The target was a Bacillales protein containing a ribosomal protein eL8/eL30/eS12/Gadd45 domain.

Target sequence: MKNDQWMSLLGLAARARKMISGEELVVKEIRNGKAKLVILAQDASHNTEKKITDKCKFYKVPLFKVEDRYLLGQAIGKDARVTVAVLDEGFAKKLQTLLD

Starting nanobody, numbered sequentially along the chain: AVQLQASGGGFVQPGGSLRLSCAASGFTSDTYYIGWFRQAPGKEREFVSAIYWSDGDTYYADSVKGRFTISRDNSKNTVYLQMNSLRAEDTATYYCAASENVGTDRFREGRYRYWGQGTQVTVSS

In silico complex, binder last:
Amino acid sequence: MKNDQWMSLLGLAARARKMISGEELVVKEIRNGKAKLVILAQDASHNTEKKITDKCKFYKVPLFKVEDRYLLGQAIGKDARVTVAVLDEGFAKKLQTLLD
Amino acid sequence: AVQLQASGGGFVQPGGSLRLSCAASGFTSDTYYIGWFRQAPGKEREFVSAIYWSDGDTYYADSVKGRFTISRDNSKNTVYLQMNSLRAEDTATYYCAASENVGTDRFREGRYRYWGQGTQVTVSS
Repeated sequence: MKNDQWMSLLGLAARARKMISGEELVVKEIRNGKAKLVILAQDASHNTEKKITDKCKFYKVPLFKVEDRYLLGQAIGKDARVTVAVLDEGFAKKLQTLLD
Repeated sequence: AVQLQASGGGFVQPGGSLRLSCAASGFTSDTYYIGWFRQAPGKEREFVSAIYWSDGDTYYADSVKGRFTISRDNSKNTVYLQMNSLRAEDTATYYCAASENVGTDRFREGRYRYWGQGTQVTVSS
């Protein structure tokens, strides 16, 4: 399945401690230039979606959306996660090719 | 469902002007790009201009800077491309497109998920 590839790679990034999750932390890493890719669940609230998307646009951080928070949480071994930031350029570039 | 309708193409002499319109509907937020691309016969589709709906920031290909202006009318959910000082090389089918993918690569057609039908612009003596 298409989801297996990006989910597996994101899981590797999580185990390598090359990503963070949570709206506040993701915004922080976007602003300070450490976020190289942001992934956002499509079932995020309107306020969260707008905040994250506008910050990514402003700071020129690639943003990709995935189906829901349970898929995103599952990828990193958690129950649910609305958004994550990938902090490593190598992982970020590979993930972008898998997320389209 | 997101829908885009491009219009305003036509036949014009070199040095003339045209204004293209792209009517947009179906978006659930304002966090997207509307962009213009063009394709001449036998050539690859190329980026022309884009606007980010949320803040109104604009972007232009080098080949059109100073001649083309992209703008929006929030009340009509419509994006305009004002094309001045037209040249023969501007002859192409123009497409409007939309992208919810932000941050980078706003000029790459692969980032644009939604496409309108094309409108023909012909610049000839």

Every structure and binding outcome here was computed, not measured.

The first candidate carried W53E in the binder's CDR2, where the tryptophan had no stable contact with the target. Predicted affinity rose, making this the incumbent. The glutamate found no partner either, so contacts did not explain the gain, though a negative charge may have suited this lysine-rich target surface.

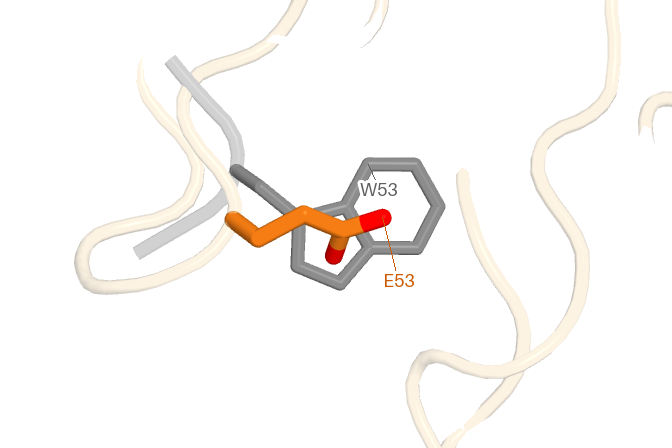
W53E, with the old side chain gray and the new one orange; target residues, blue in close-ups, are too distant to appear. Each close-up shows one of several predicted models, with close polar atoms joined by dashes; the discussion ignores those that don't recur across predictions.

S54G removed a CDR2 hydroxyl from a residue that hydrogen-bonded to target K50 and D54. The candidate came out behind in the prediction. Glycine only grazed K50, and losing those bonds was the likely cost.

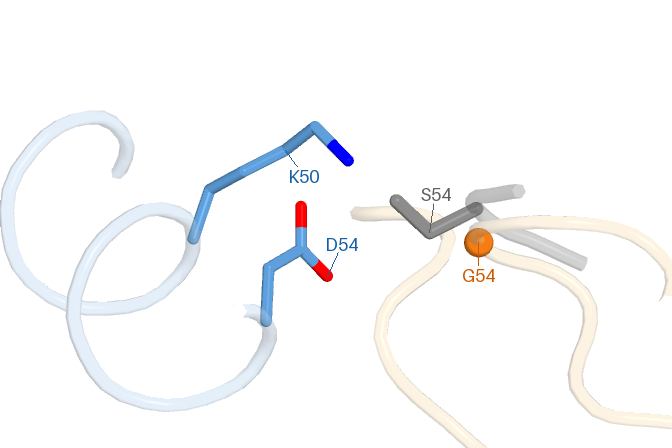
S54G beside target K50 and D54.

Binder Y52, also in CDR2, hydrogen-bonded to target D54 and rested against target K57. Swapping it for lysine, Y52K, was computed to be highly unfavorable. The variant could not be placed reliably on the target, so repulsion from K57 was only a possible explanation.

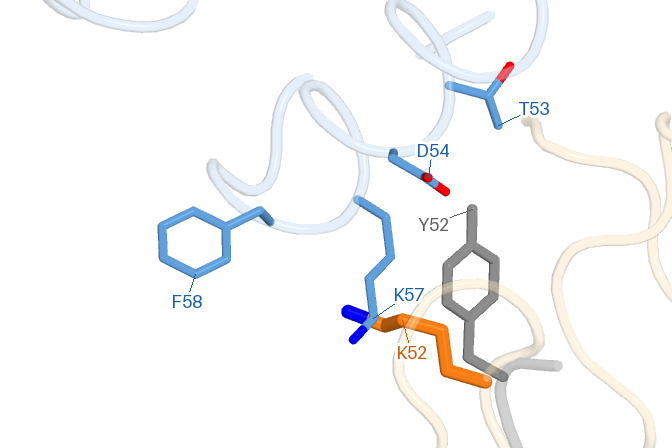
Y52K laid onto the earlier design's pose, with target T53, D54, K57 and F58.

Y52L offered the same target partners, D54 and K57, an uncharged hydrophobic side chain. Predicted affinity fell sharply, again with no trustworthy binding arrangement. Together, the two swaps suggested that the site needed tyrosine's ring, its hydroxyl or both.

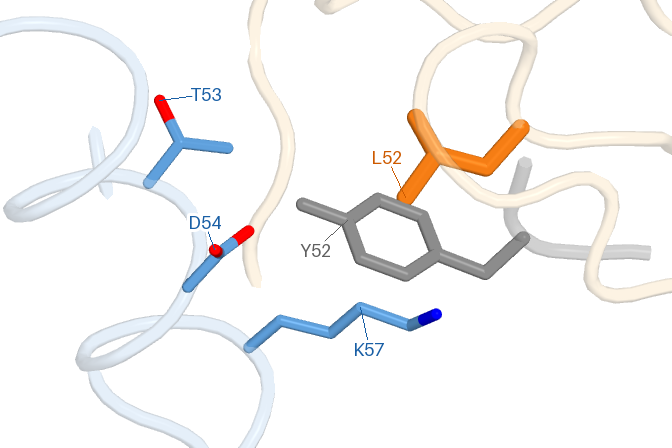
Y52L with target T53, D54 and K57.

In CDR1, T31S trimmed a methyl group from a threonine that hydrogen-bonded to target E49 and lay against K50 and T53. This was predicted to boost binding, and it joined W53E in the incumbent. Serine stayed against T53 and bonded to target D54 instead. Binder Y33 gained contact with target K57, while binder V102 lost its packing and backbone bond with target L63. The smaller residue may have let the loops settle differently along the helix.

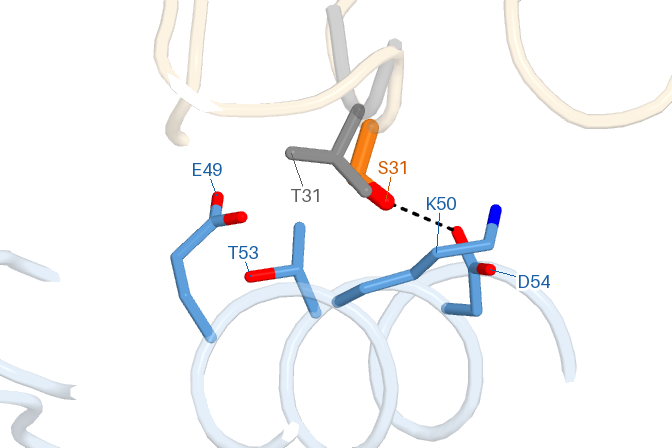
T31S among target E49, K50, T53 and D54.

S29M replaced a CDR1 serine that hydrogen-bonded to target E49. The candidate was expected to be a much weaker binder. Methionine made no lasting contact, binder T28 lost its backbone bond to target H46, and binder D30 traded its salt bridge with target K50 for a bond to H46. Removing a small polar anchor probably shifted the loop.

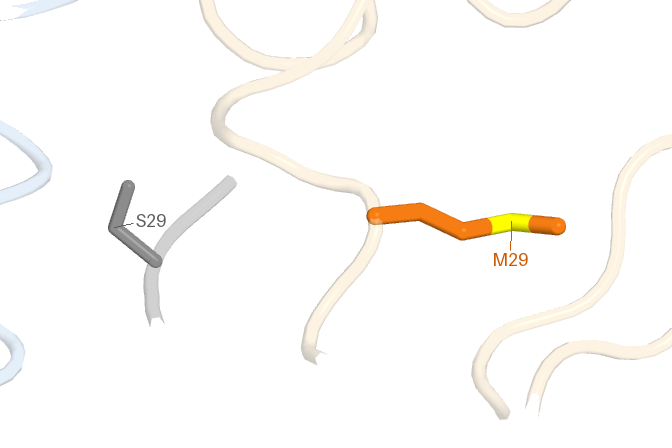
S29M, with the old binder laid onto the new pose and no target residue near enough to draw.

S54D put a charge on the binder position that hydrogen-bonded to target K50 and D54. It came out far behind in the prediction. The aspartate formed a salt bridge with K50 but sat near the target's own D54, and binder D30 lost its bridge to K50. A neutral hydroxyl can serve a base and an acid at once, which likely explained serine's advantage over both aspartate and glycine.

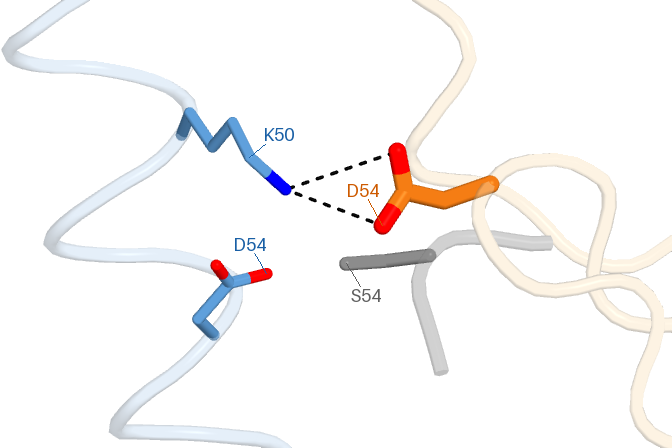
S54D next to target K50 and D54.

In CDR3, R108K exchanged an arginine that formed a salt bridge with target D100. Predicted affinity was essentially unchanged, and the incumbent stayed. Lysine held no steady contact, suggesting that this bridge contributed little.

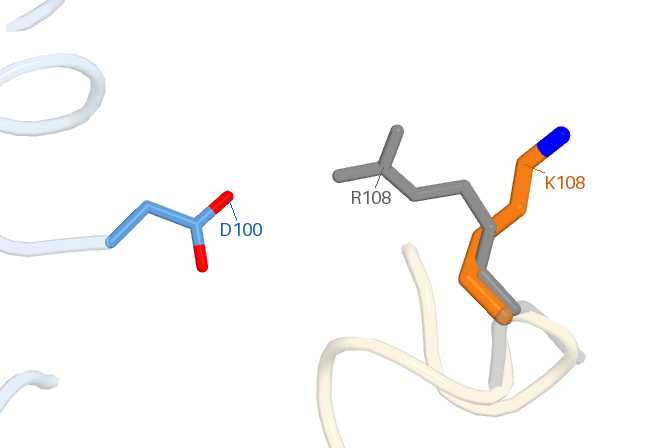
R108K with target D100.

S29Y put a larger hydroxyl-bearing residue in place of the serine bonded to target E49. The swap was computed to be unfavorable. Tyrosine kept that bond, leaned on E49 and also bonded to target K65, but binder T28 lost its bond to target H46 and binder E100 no longer lay against K65. Accommodating the ring apparently cost more than its contacts returned.

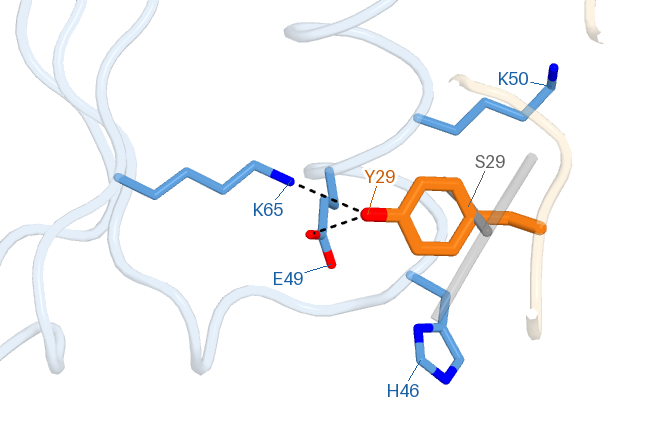
S29Y amid target H46, E49, K50 and K65.

With S29L, the same partner of target E49 became a branched hydrocarbon. Predicted affinity fell steeply. Leucine engaged nothing consistently, and the neighboring contacts changed as they had with methionine. The position seemed to need a hydrogen bond to E49 most of all, preferably from a small residue.

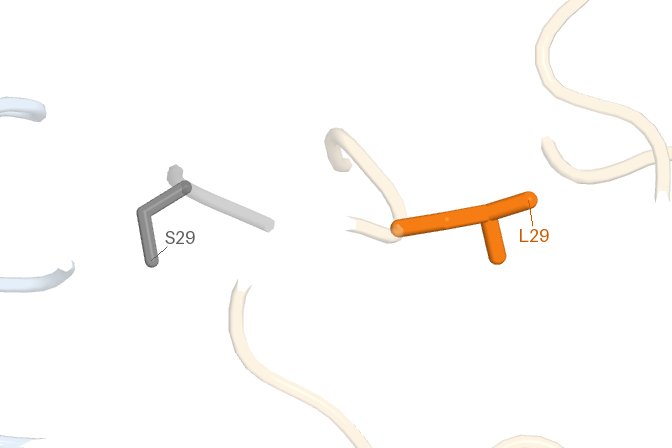
S29L, with the old binder superposed on the new pose and no target residue in drawing range.

S31Y enlarged the binder serine that touched target T53 and bonded to target D54. It was predicted to diminish binding greatly. The ring lay across target E49, K50 and T53, but the D54 bond disappeared, as did the links from binder T28 and D30 to target H46 and K50. With serine ahead of both threonine and tyrosine, space here was probably tight.

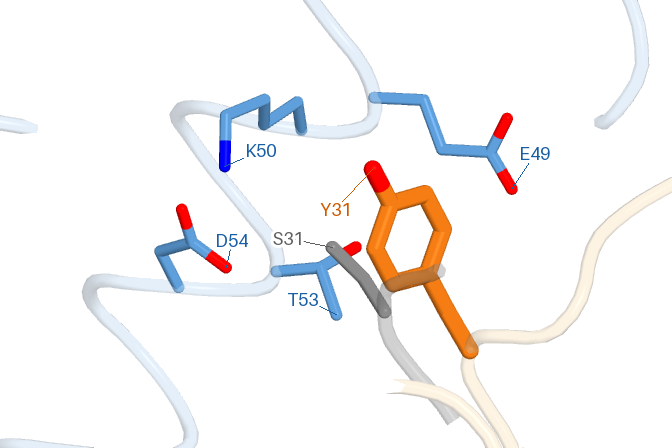
S31Y with target E49, K50, T53 and D54.

V102Y changed a CDR3 valine nestled against target T53, C56 and K57. In the prediction, this candidate came out behind the incumbent. Tyrosine contacted target L63 instead, and binder E100 lost its packing and salt bridge with target K65. The ring was likely too large for valine's niche.

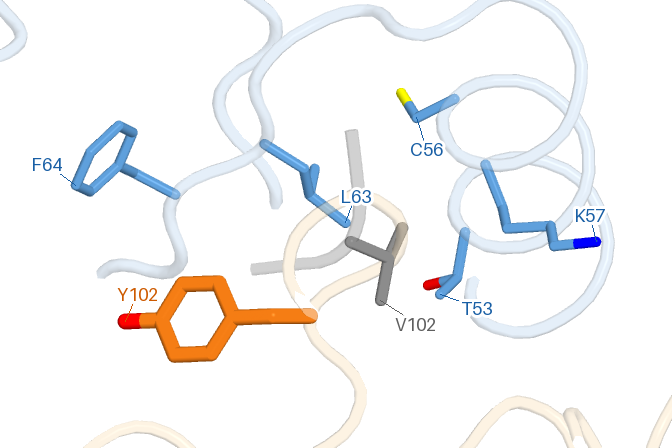
V102Y with target T53, C56, K57, L63 and F64.

Binder R111 in CDR3 formed a salt bridge with target D100, and R111K preserved its charge. A weaker binder was expected from this swap. Lysine kept the bridge, but the one between binder E100 and target K65 was lost, so the cost may have been indirect.

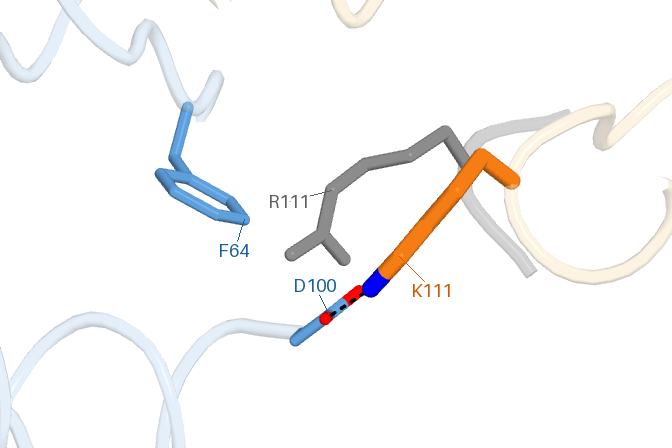
R111K near target F64 and D100.

G103L added a side chain to a CDR3 glycine that lightly brushed target C56, K60, V61 and P62. The swap was computed to be favorable and entered the incumbent alongside W53E and T31S. Leucine itself only skimmed target F64. However, binder E100 exchanged its salt bridge with target K65 for a backbone hydrogen bond and moved clear of the like-charged target E49, while binder N101 bonded to the K65 backbone. The benefit probably came from reseating the loop along the target strand.

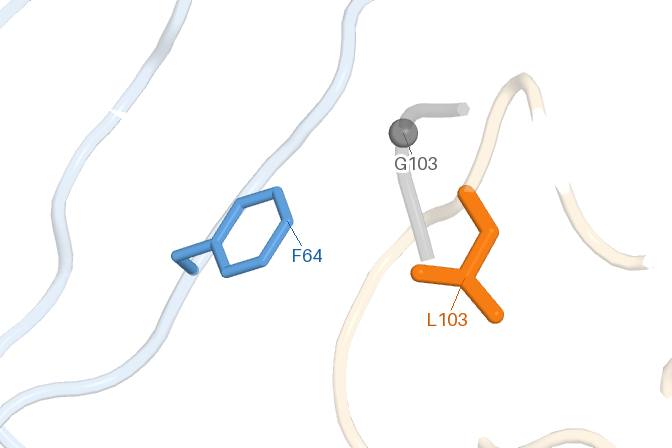
G103L and target F64, with the old binder laid onto the new pose.

R111H altered an arginine that now lay against target F64, bonded to the backbone of Q96 and paired with D100. Predicted affinity held about level, and the swap was not kept. Histidine made just a hydrogen bond to D100. Since lysine had fared worse despite keeping a salt bridge, charge alone did not explain this position.

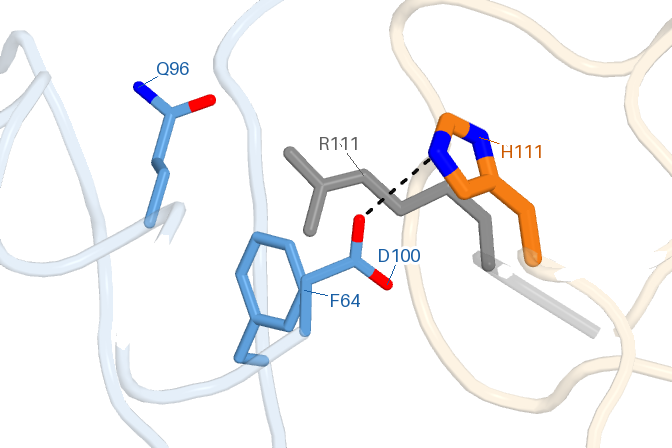
R111H with target F64, Q96 and D100.

T104M lengthened the CDR3 residue resting on target P62. There was a large fall in predicted affinity. Methionine found no stable partner, binder N101 lost its hold on target F64 and K65, and binder Y33 left target K57. The longer chain may have disturbed the loop's fit.

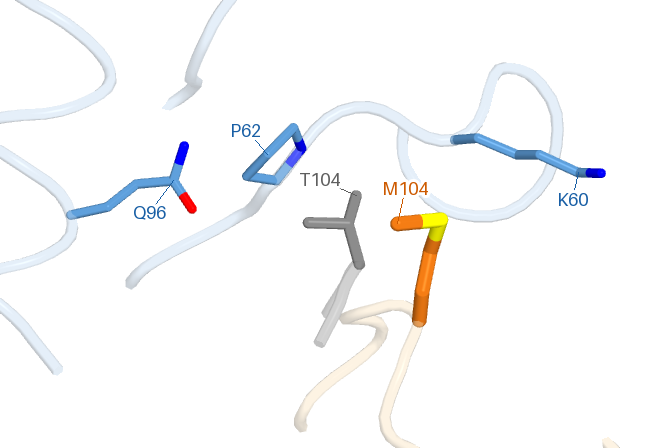
T104M near target K60, P62 and Q96.

V102T introduced a hydroxyl into the binder valine, which now sat against target T53, C56, K57 and L63 and shared a backbone hydrogen bond with L63. This was computed to be strongly unfavorable. Threonine retained most of the packing but bonded to the backbone of target V61 instead, and binder E100 and N101 lost their hydrogen bonds to target K65. Given the similar shapes, polarity was the likely problem.

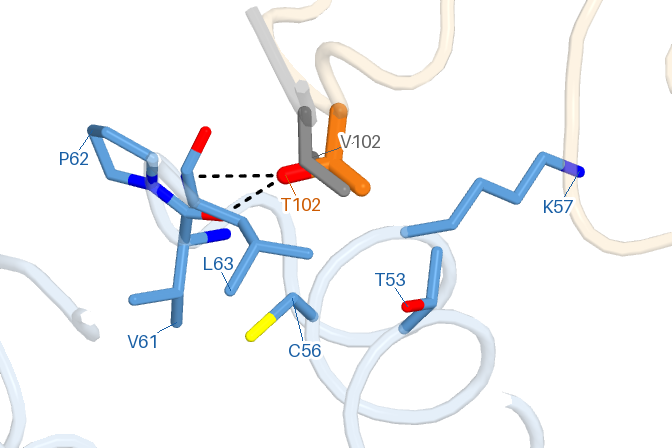
V102T among target T53, C56, K57, V61, P62 and L63.

D55S neutralized a CDR2 aspartate that lay against target K57 and formed a salt bridge with it. The swap was predicted to diminish binding. Serine scarcely reached K57, consistent with the charge pair having been useful.

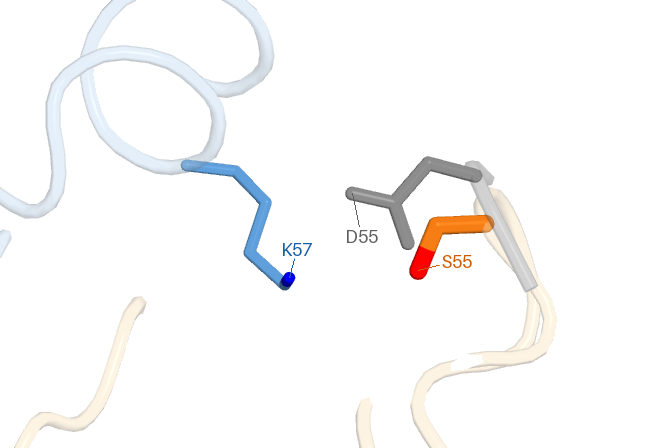
D55S beside target K57.

The best design combined T31S, W53E and G103L. It came out far ahead of the starting nanobody in the prediction, with a confidently modelled interface.

Final sequence: AVQLQASGGGFVQPGGSLRLSCAASGFTSDSYYIGWFRQAPGKEREFVSAIYESDGDTYYADSVKGRFTISRDNSKNTVYLQMNSLRAEDTATYYCAASENVLTDRFREGRYRYWGQGTQVTVSS

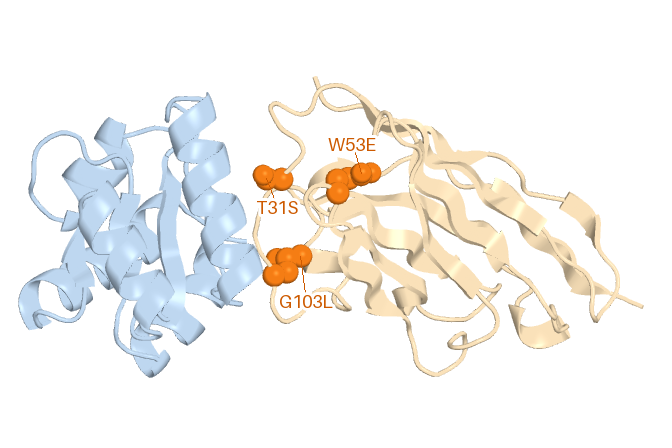
The final complex, with the target pale blue, the binder pale orange and the side chains changed from the start as orange spheres.

Along the target's helix, the predictions favored small hydroxyl residues: binder S29 for target E49, S31 for target T53 and D54, and S54 for target K50 and D54. Binder D30 added a salt bridge to K50 that several of the poorest candidates lost. Target K57 was surrounded by the binder's aromatic Y33, Y52 and Y59 and acidic D55 and D57, of which only Y52 and D55 were tested, both faring better than their replacements. Glutamate was preferred to tryptophan at binder position 53 without any direct contact.

Along the target's strand, the predictions favored a compact nonpolar valine at binder position 102, leucine over glycine at 103 and threonine over methionine at 104, with binder E100 and N101 hydrogen-bonded to target K65. The salt bridges to target D100 appeared individually dispensable. The changes to avoid in the binder were bulk at 29, 31, 102 or 104, polarity at 102, lysine or leucine at 52, an acid or glycine at 54, loss of the acid at 55, and lysine at 111.